# A nanobody against a DUF6455 domain, swap by swap

The starting design was a 124-residue nanobody set against a largely helical site on a DUF6455 domain-containing protein from Roseobacteraceae. All structures and outcomes here came from computation, and none was measured in an experiment.

Target: MHDLDKLKRHAALFDEMAQLQDVDLEQAMLDGHLSIPDLDDAVLRCANCKEPRACAVWQAQQSVPVIQPPAYCQNQELFTELKEG

Starting design: QVQLQESGGGLVQPGGSLRLSCAASGRTFVSSVMGWFRQAPGKGREFVASIFLILSPTDYTDSVKGRFTISRDNAKNTMYLQMNNLKPEDTATYYCARGRRYGGGTSLEDYEHWGQGTQVTVSS

Predicted structure:
Amino acid sequence: MHDLDKLKRHAALFDEMAQLQDVDLEQAMLDGHLSIPDLDDAVLRCANCKEPRACAVWQAQQSVPVIQPPAYCQNQELFTELKEG
Amino acid sequence: QVQLQESGGGLVQPGGSLRLSCAASGRTFVSSVMGWFRQAPGKGREFVASIFLILSPTDYTDSVKGRFTISRDNAKNTMYLQMNNLKPEDTATYYCARGRRYGGGTSLEDYEHWGQGTQVTVSS
């Protein structure tokens, strides 16, 4: 993956998905629960998602914290782990 | 809040080298980019280089390609600009900047936090 625009787009989708679940990615990194390699992997998984437009639309419709991402999210397991602490 | 502090500027002869550092503190967003801009007297602030956190891809303005290298040390939350083969036209105040959440390219409006600047002067 070397398309910078695609990387930025999926980093934004991943970051917003975390925020919608009240997952503080920066705090998770400080606590040792999320490493830079983990973050790289998460964004690469997101970049392989087949539903990026559906994800963006779904995120735009949310106005309150959500319990979990849509079923197609490639980072379900990671978000579950981060929420468990 | 995000705070950015540049260091490493100075006076150097043409052909010389300097390394600028940008120490960041406070919270940063994983979806943003960090960059270097410069401003010569009487001119607008212009893009020099940028680096994205994810996989560390970089971008450079054409006039510095092959001479400047941007890098970062994630453990120190510090960004660097290695400047080699410096020319008088590189003389400027250099600013580090952090892109807006979901932003960050070559335009000034993509960046929301700025350092105070460090002077680089290339003169014989």
């Amino acid at each position: 993956m070397h398309d910078l625009d695609k990387l930025k787009r999926h980093a934004a989708l991943f970051d917003e998905m975390a925020q919608l679940q009240d997952v503080d990615l920066e705090q998770a990194m400080l606590d040792g629960h999320l490493s830079i390699p983990d973050l790289d992997d998460a964004v690469l998984r997101c970049a392989n998602c087949k539903e990026p437009r559906a994800c963006a639309v779904w995120q735009a419709q949310q106005s309150v914290p959500v319990i979990q991402p849509p079923a197609y999210c490639q980072n379900q397991e990671l978000f579950t782990e981060l929420k468990e602490g | 809040q995000v705070q950015l502090q540049e260091s490493g500027g100075g006076l150097v002869q043409p052909g010389g080298s300097l390394r600028l550092s940008c120490a960041a503190s406070g919270r940063t967003f994983v979806s943003s980019v960090m960059g270097w801009f410069r401003q010569a007297p009487g001119k607008g602030r212009e893009f020099v280089a940028s680096i994205f956190l994810i996989l560390s891809p970089t971008d450079y303005t054409d006039s510095v390609k092959g001479r400047f290298t941007i890098s970062r040390d994630n453990a120190k939350n510090t960004m660097y600009l290695q400047m080699n083969n410096l020319k008088p036209e590189d003389t400027a105040t250099y600013y580090c900047a952090r892109g807006r959440r979901y932003g960050g390219g070559t335009s000034l409006e993509d960046y929301e936090h700025w350092g105070q600047g460090t002077q680089v002067t290339v003169s014989s």

Numbering runs sequentially along each chain, without an antibody scheme. In CDR1, binder R27, V30 and S31 met the target around D15, D24 and E26. In CDR2, F52, I54, L55 and P57 lay against a mostly nonpolar surface including target L4, L7, L39, V43 and L44. In CDR3, R101, Y102 and G104 followed the target helix from K8 to Q19.

## G104I

Binder G104, in CDR3, made a backbone hydrogen bond to target K8. With G104I, contact with the target was predicted to stay about the same, and the swap was not kept. Isoleucine preserved the bond and leaned against K8. Elsewhere, binder R27 traded its salt bridge with target E26 for a hydrogen bond to Q27, and binder F52 left target L4, so gains and losses may have cancelled.

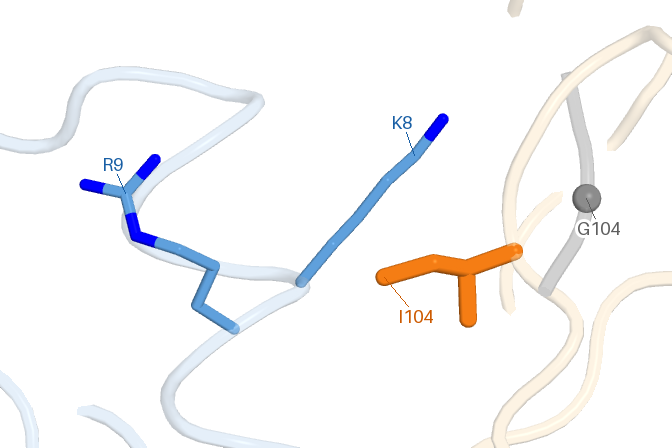
G104I beside target K8 and R9, with the old side chain gray, the new one orange and target residues blue. Throughout, dashed lines are the polar contacts of just the one model drawn; the text follows the consensus of the predictions, so the two can differ.

## R27G

Binder R27, in CDR1, formed salt bridges with target D24 and E26. Predicted binding after R27G was weaker. Glycine only grazed E26, probably leaving this acidic patch without a positive partner.

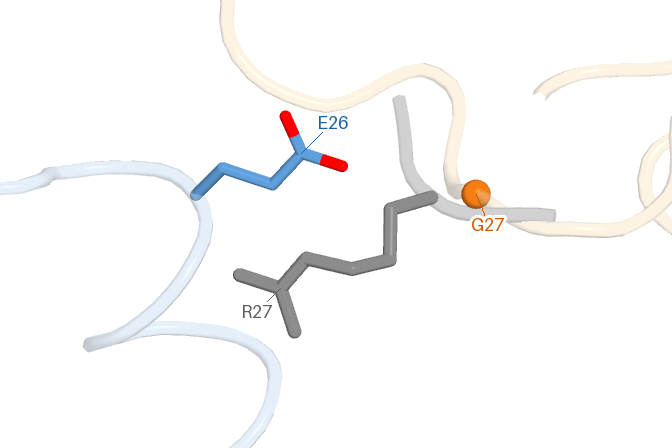
R27G near target E26, with the old binder laid onto the new pose.

## P57A

Binder P57, in CDR2, rested against target L4 and L7. The modelled interaction of the P57A variant gained strength, and it became the running best. Alanine hardly reached either leucine, so the contacts did not explain the gain. Removing proline's rigid ring may have let the loop settle more comfortably.

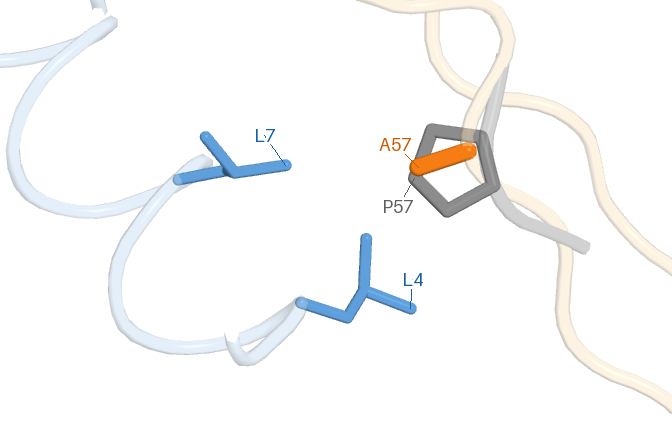
P57A beside target L4 and L7.

## Y102R

Binder Y102, in CDR3, lay against target A12 and D15 and hydrogen-bonded to E16 and Q19. The Y102R variant was expected to bind about as well as the running best and was set aside. Arginine touched A12 and formed a salt bridge with E16, apparently an even exchange for tyrosine's polar contacts.

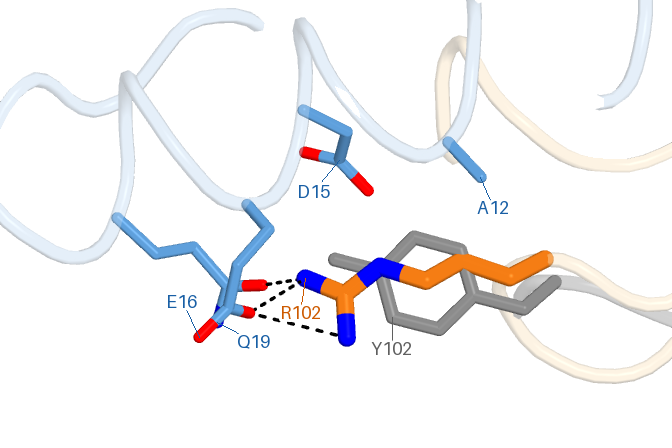
Y102R among target A12, D15, E16 and Q19.

## R101L

Binder R101, also in CDR3, formed a salt bridge with target D15 and touched Q19. Incorporating R101L sharply reduced predicted affinity. The variant could not be placed reliably on the target. Leucine cannot pair with a carboxylate, which suggested that the bridge to D15 anchored the interface.

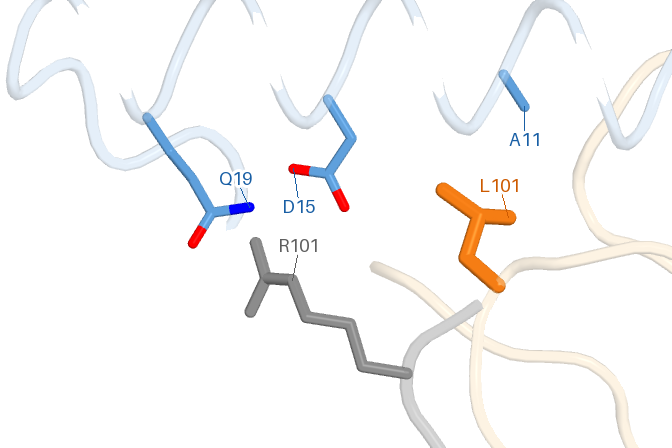
R101L near target A11, D15 and Q19, with the variant laid onto the earlier design's pose.

## F29A

Binder F29, in CDR1, only brushed target D15. With F29A, modelled contact with the target remained much as it was, and phenylalanine stayed. Alanine was similarly marginal near D15 and E26, so the ring seemed to contribute little.

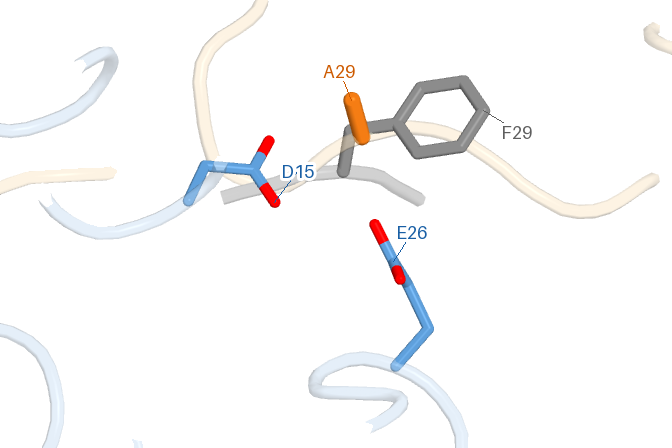
F29A near target D15 and E26.

## R27K

Binder R27 still bridged to target D24 and E26. Computed binding after R27K was weaker. Lysine held D24 but lost E26, while binder L53 left target I36 and binder Y102 lost its bond to Q19. Since G104I had shed the E26 bridge without penalty, that loss was probably only part of the story. Arginine's broader charged group may also have helped position the loops.

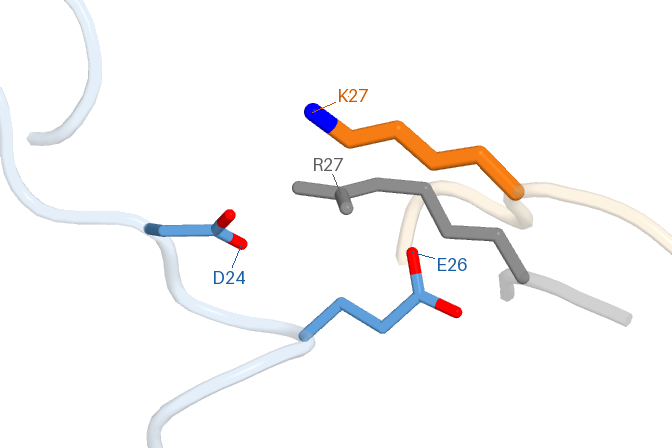
R27K beside target D24 and E26.

## V30A

Binder V30, in CDR1, nestled against target L25 and L39. The predicted interaction of the V30A variant lost strength against the running best. Alanine made a backbone hydrogen bond to target D15 but reached neither leucine, probably leaving a hydrophobic hollow underfilled.

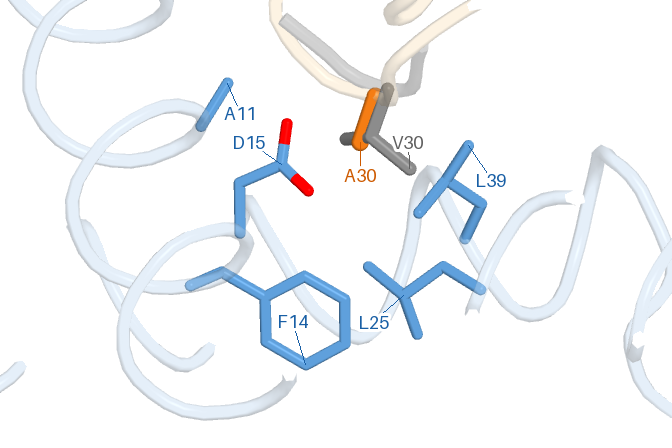
V30A among target A11, F14, D15, L25 and L39.

## D59L

Binder D59, in CDR2, had only slight contact with target L4. The D59L variant was expected to bind less tightly than the running best. Leucine engaged L4 no better, while binder S31 gained contact with target A12 and binder Y102 slipped off D15. These small shifts offered no clear explanation.

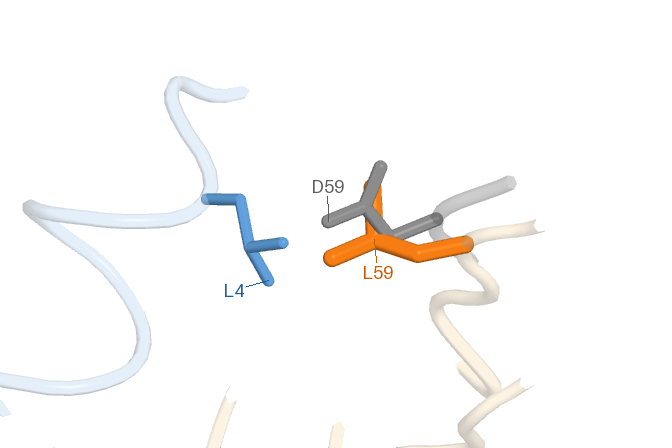
D59L near target L4.

## V33S, L53F, L55G and A57P

Binder V33, in CDR1, had no stable target contact. In CDR2, L53 touched target I36, and A57 skimmed L4 and L7. Binder L55 lay against target H2, L7, D40 and L44, with a backbone hydrogen bond to D40. Incorporating V33S, L53F, L55G and A57P together greatly reduced predicted affinity, and no dependable pose emerged. Removing the well-connected leucine at 55 was a plausible cause, and restoring proline undid an earlier gain, but the blame could not be divided.

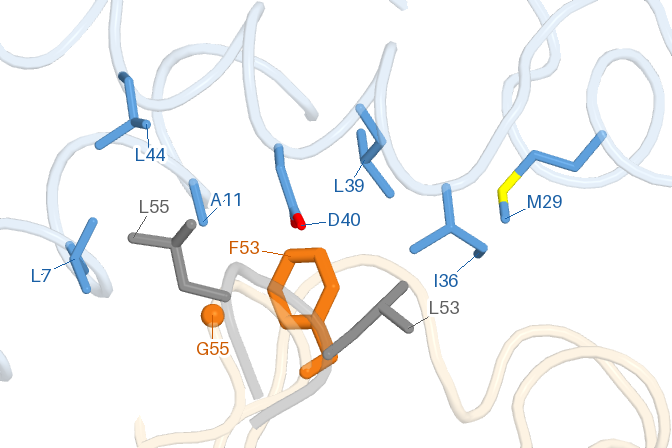
L53F and L55G with target L7, A11, M29, I36, L39, D40 and L44.

## Y102N

Binder Y102 still touched target A12 and D15 and bonded to E16 and Q19. With Y102N, contact with the target was predicted to hold roughly steady, and the swap was not adopted. Asparagine retained only the A12 contact, and binder R101 left Q19. Tyrosine's hydrogen bonds therefore seemed dispensable, at least with another polar residue in its place.

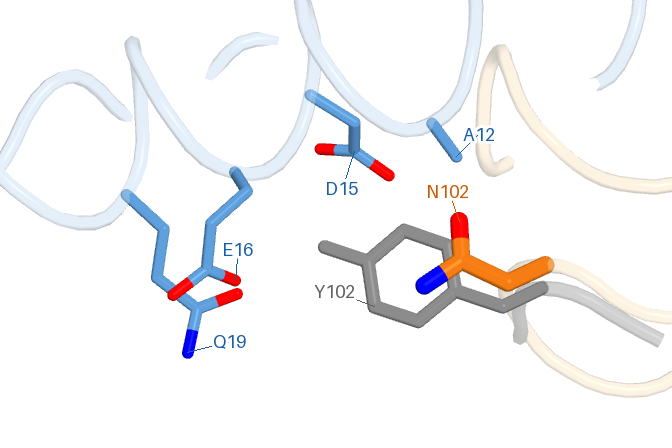
Y102N among target A12, D15, E16 and Q19.

## V33S, Y102R, G104I and T106Y

Binder V33 and, in CDR3, T106 had no lasting target contacts. Y102 spanned target A12 to Q19, and the backbone of G104 bonded to K8. Predicted binding after V33S, Y102R, G104I and T106Y was stronger, and all four entered the running best.

Binder R102 now bridged to both target D15 and E16 and hydrogen-bonded to Q19. I104 added side-chain contact with K8, S33 grazed that same lysine, and Y106 lightly met target L4, D5 and K8. Binder F29 also reached target E26. Y102R and G104I had each been neutral alone, so the gain may have needed the combination, and no single swap could be credited.

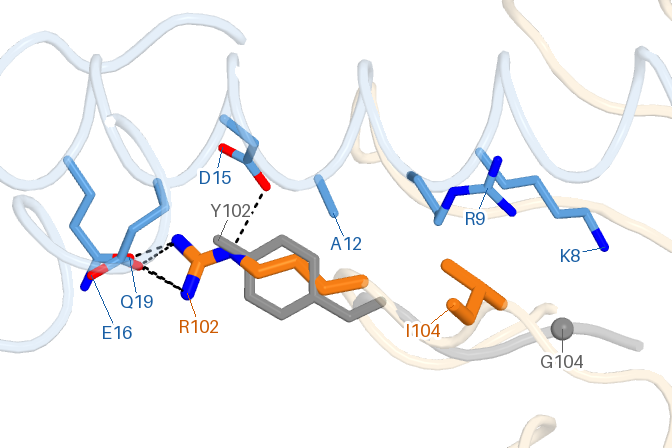
Y102R and G104I with target K8, R9, A12, D15, E16 and Q19.

## R27S, L53R, L55P and R101K

Binder R27 and R101 formed salt bridges with target D24 and D15, respectively. L53 touched target L39, while L55 met L7 and L44 and bonded through its backbone to D40. With R27S, L53R, L55P and R101K, the modelled interaction lost much of its strength against the running best, and the pose became uncertain. The set replaced both arginines, put a charge beside a nonpolar patch and introduced proline, which has no backbone NH to donate. Any of these could have contributed.

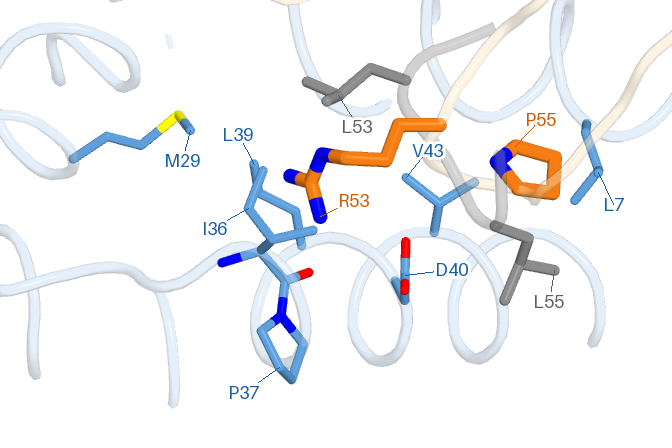
L55P and L53R with target L7, M29, I36, P37, L39, D40 and V43, the variant laid onto the earlier design's pose.

## L53F

Binder L53, in CDR2, sat against target L39. The L53F variant was expected to bind more tightly and became the running best. Phenylalanine reached target M29 and I36, and binder V30 also gained contact with M29. The larger ring probably covered this hydrophobic patch more fully. The swap had been part of an earlier set that fared badly, a reminder that a group's result says little about each member.

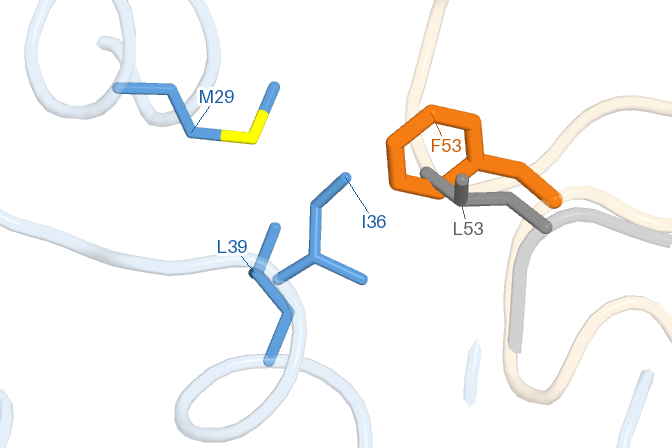
L53F beside target M29, I36 and L39.

## L55Y

Binder L55 touched target L7, D40 and L44, with its backbone bonded to D40. Incorporating L55Y reduced predicted affinity. Tyrosine kept that bond and added one to the backbone of D40, but lost L44. Binder V30, F52 and Y106 also lost contacts with target M29, L7 and D5, respectively. The bulkier ring may have nudged the binder out of its close fit.

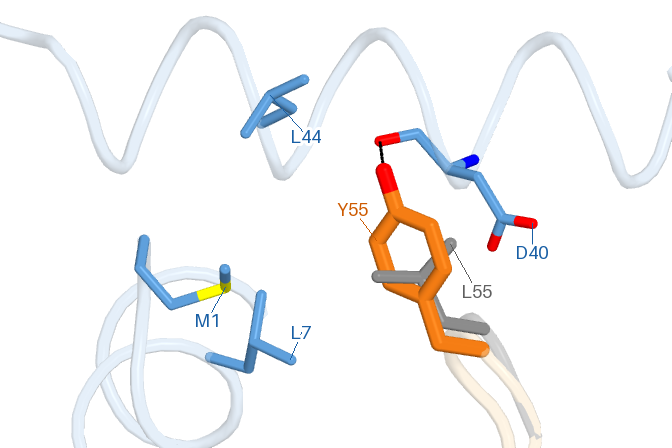
L55Y with target M1, L7, D40 and L44.

## R102L

Binder R102 formed salt bridges with target D15 and E16 and a hydrogen bond to Q19. With R102L, contact with the target was predicted to weaken greatly. Leucine lay against target D15 and L39 in a shifted pose, with binder R101 taking over E16 and Q19. Binder V30 lost its hold on target E26 and L39, and S31 its bond to D15. Tyrosine and asparagine had served here in an earlier background, so the likely problem was a purely nonpolar side chain at a polar site, more than the missing charge alone.

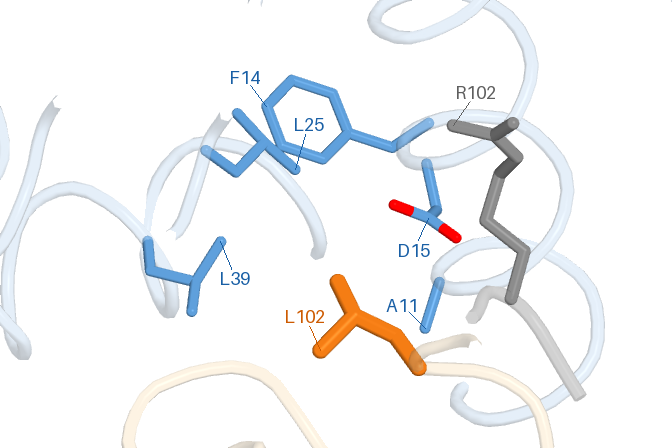
R102L with target A11, F14, D15, L25 and L39, the old binder laid onto the new pose.

## Y106T

Binder Y106, in CDR3, hydrogen-bonded to target D5. Computed binding after Y106T was about the same, and tyrosine was retained. Threonine made no persistent contact, suggesting that this peripheral bond added little.

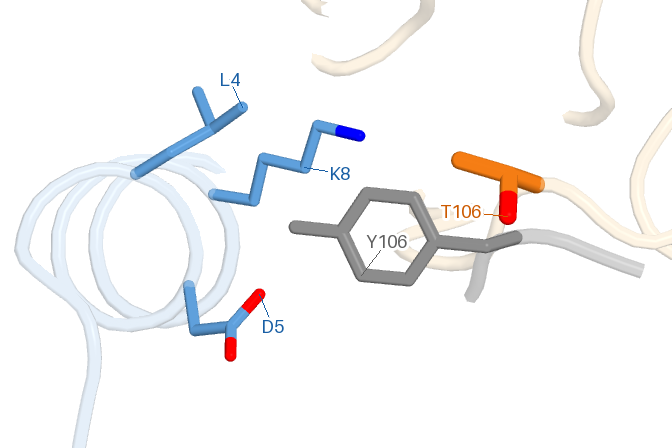
Y106T near target L4, D5 and K8.

## The final design and what the target wants

The best design overall carried V33S, L53F, P57A, Y102R, G104I and T106Y. It was predicted to bind far better than the starting design, and its interface was modelled with confidence.

Final design: QVQLQESGGGLVQPGGSLRLSCAASGRTFVSSSMGWFRQAPGKGREFVASIFFILSATDYTDSVKGRFTISRDNAKNTMYLQMNNLKPEDTATYYCARGRRRGIGYSLEDYEHWGQGTQVTVSS

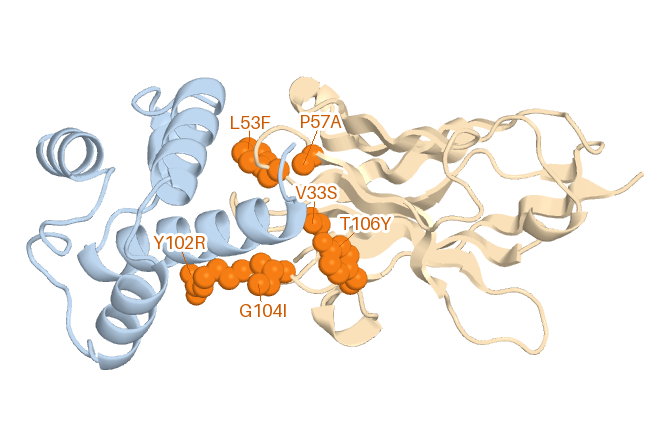
The whole final complex, with the target pale blue, the binder pale orange and side chains that differ from the start as orange spheres.

The predictions favored a binder that met the target's acidic residues with arginine: R101 against D15, and R27 against D24, where even lysine fell short. Binder position 102, facing target D15, E16 and Q19, suited a polar or positive side chain, with arginine in the best combination.

On the hydrophobic surface, the models preferred valine over alanine at binder 30, phenylalanine at 53 against target M29 and I36, and leucine over tyrosine at 55 between L7 and L44. Alanine did better than proline at 57. Binder S31, F52 and I54 made contacts in both the starting and final designs but were never varied, while positions 29, 104 and 106 appeared tolerant.

The predictions argued most strongly against leucine at binder 101 or 102. They also disfavored leucine at 59, and sets of swaps that disturbed L55 together with its neighbors.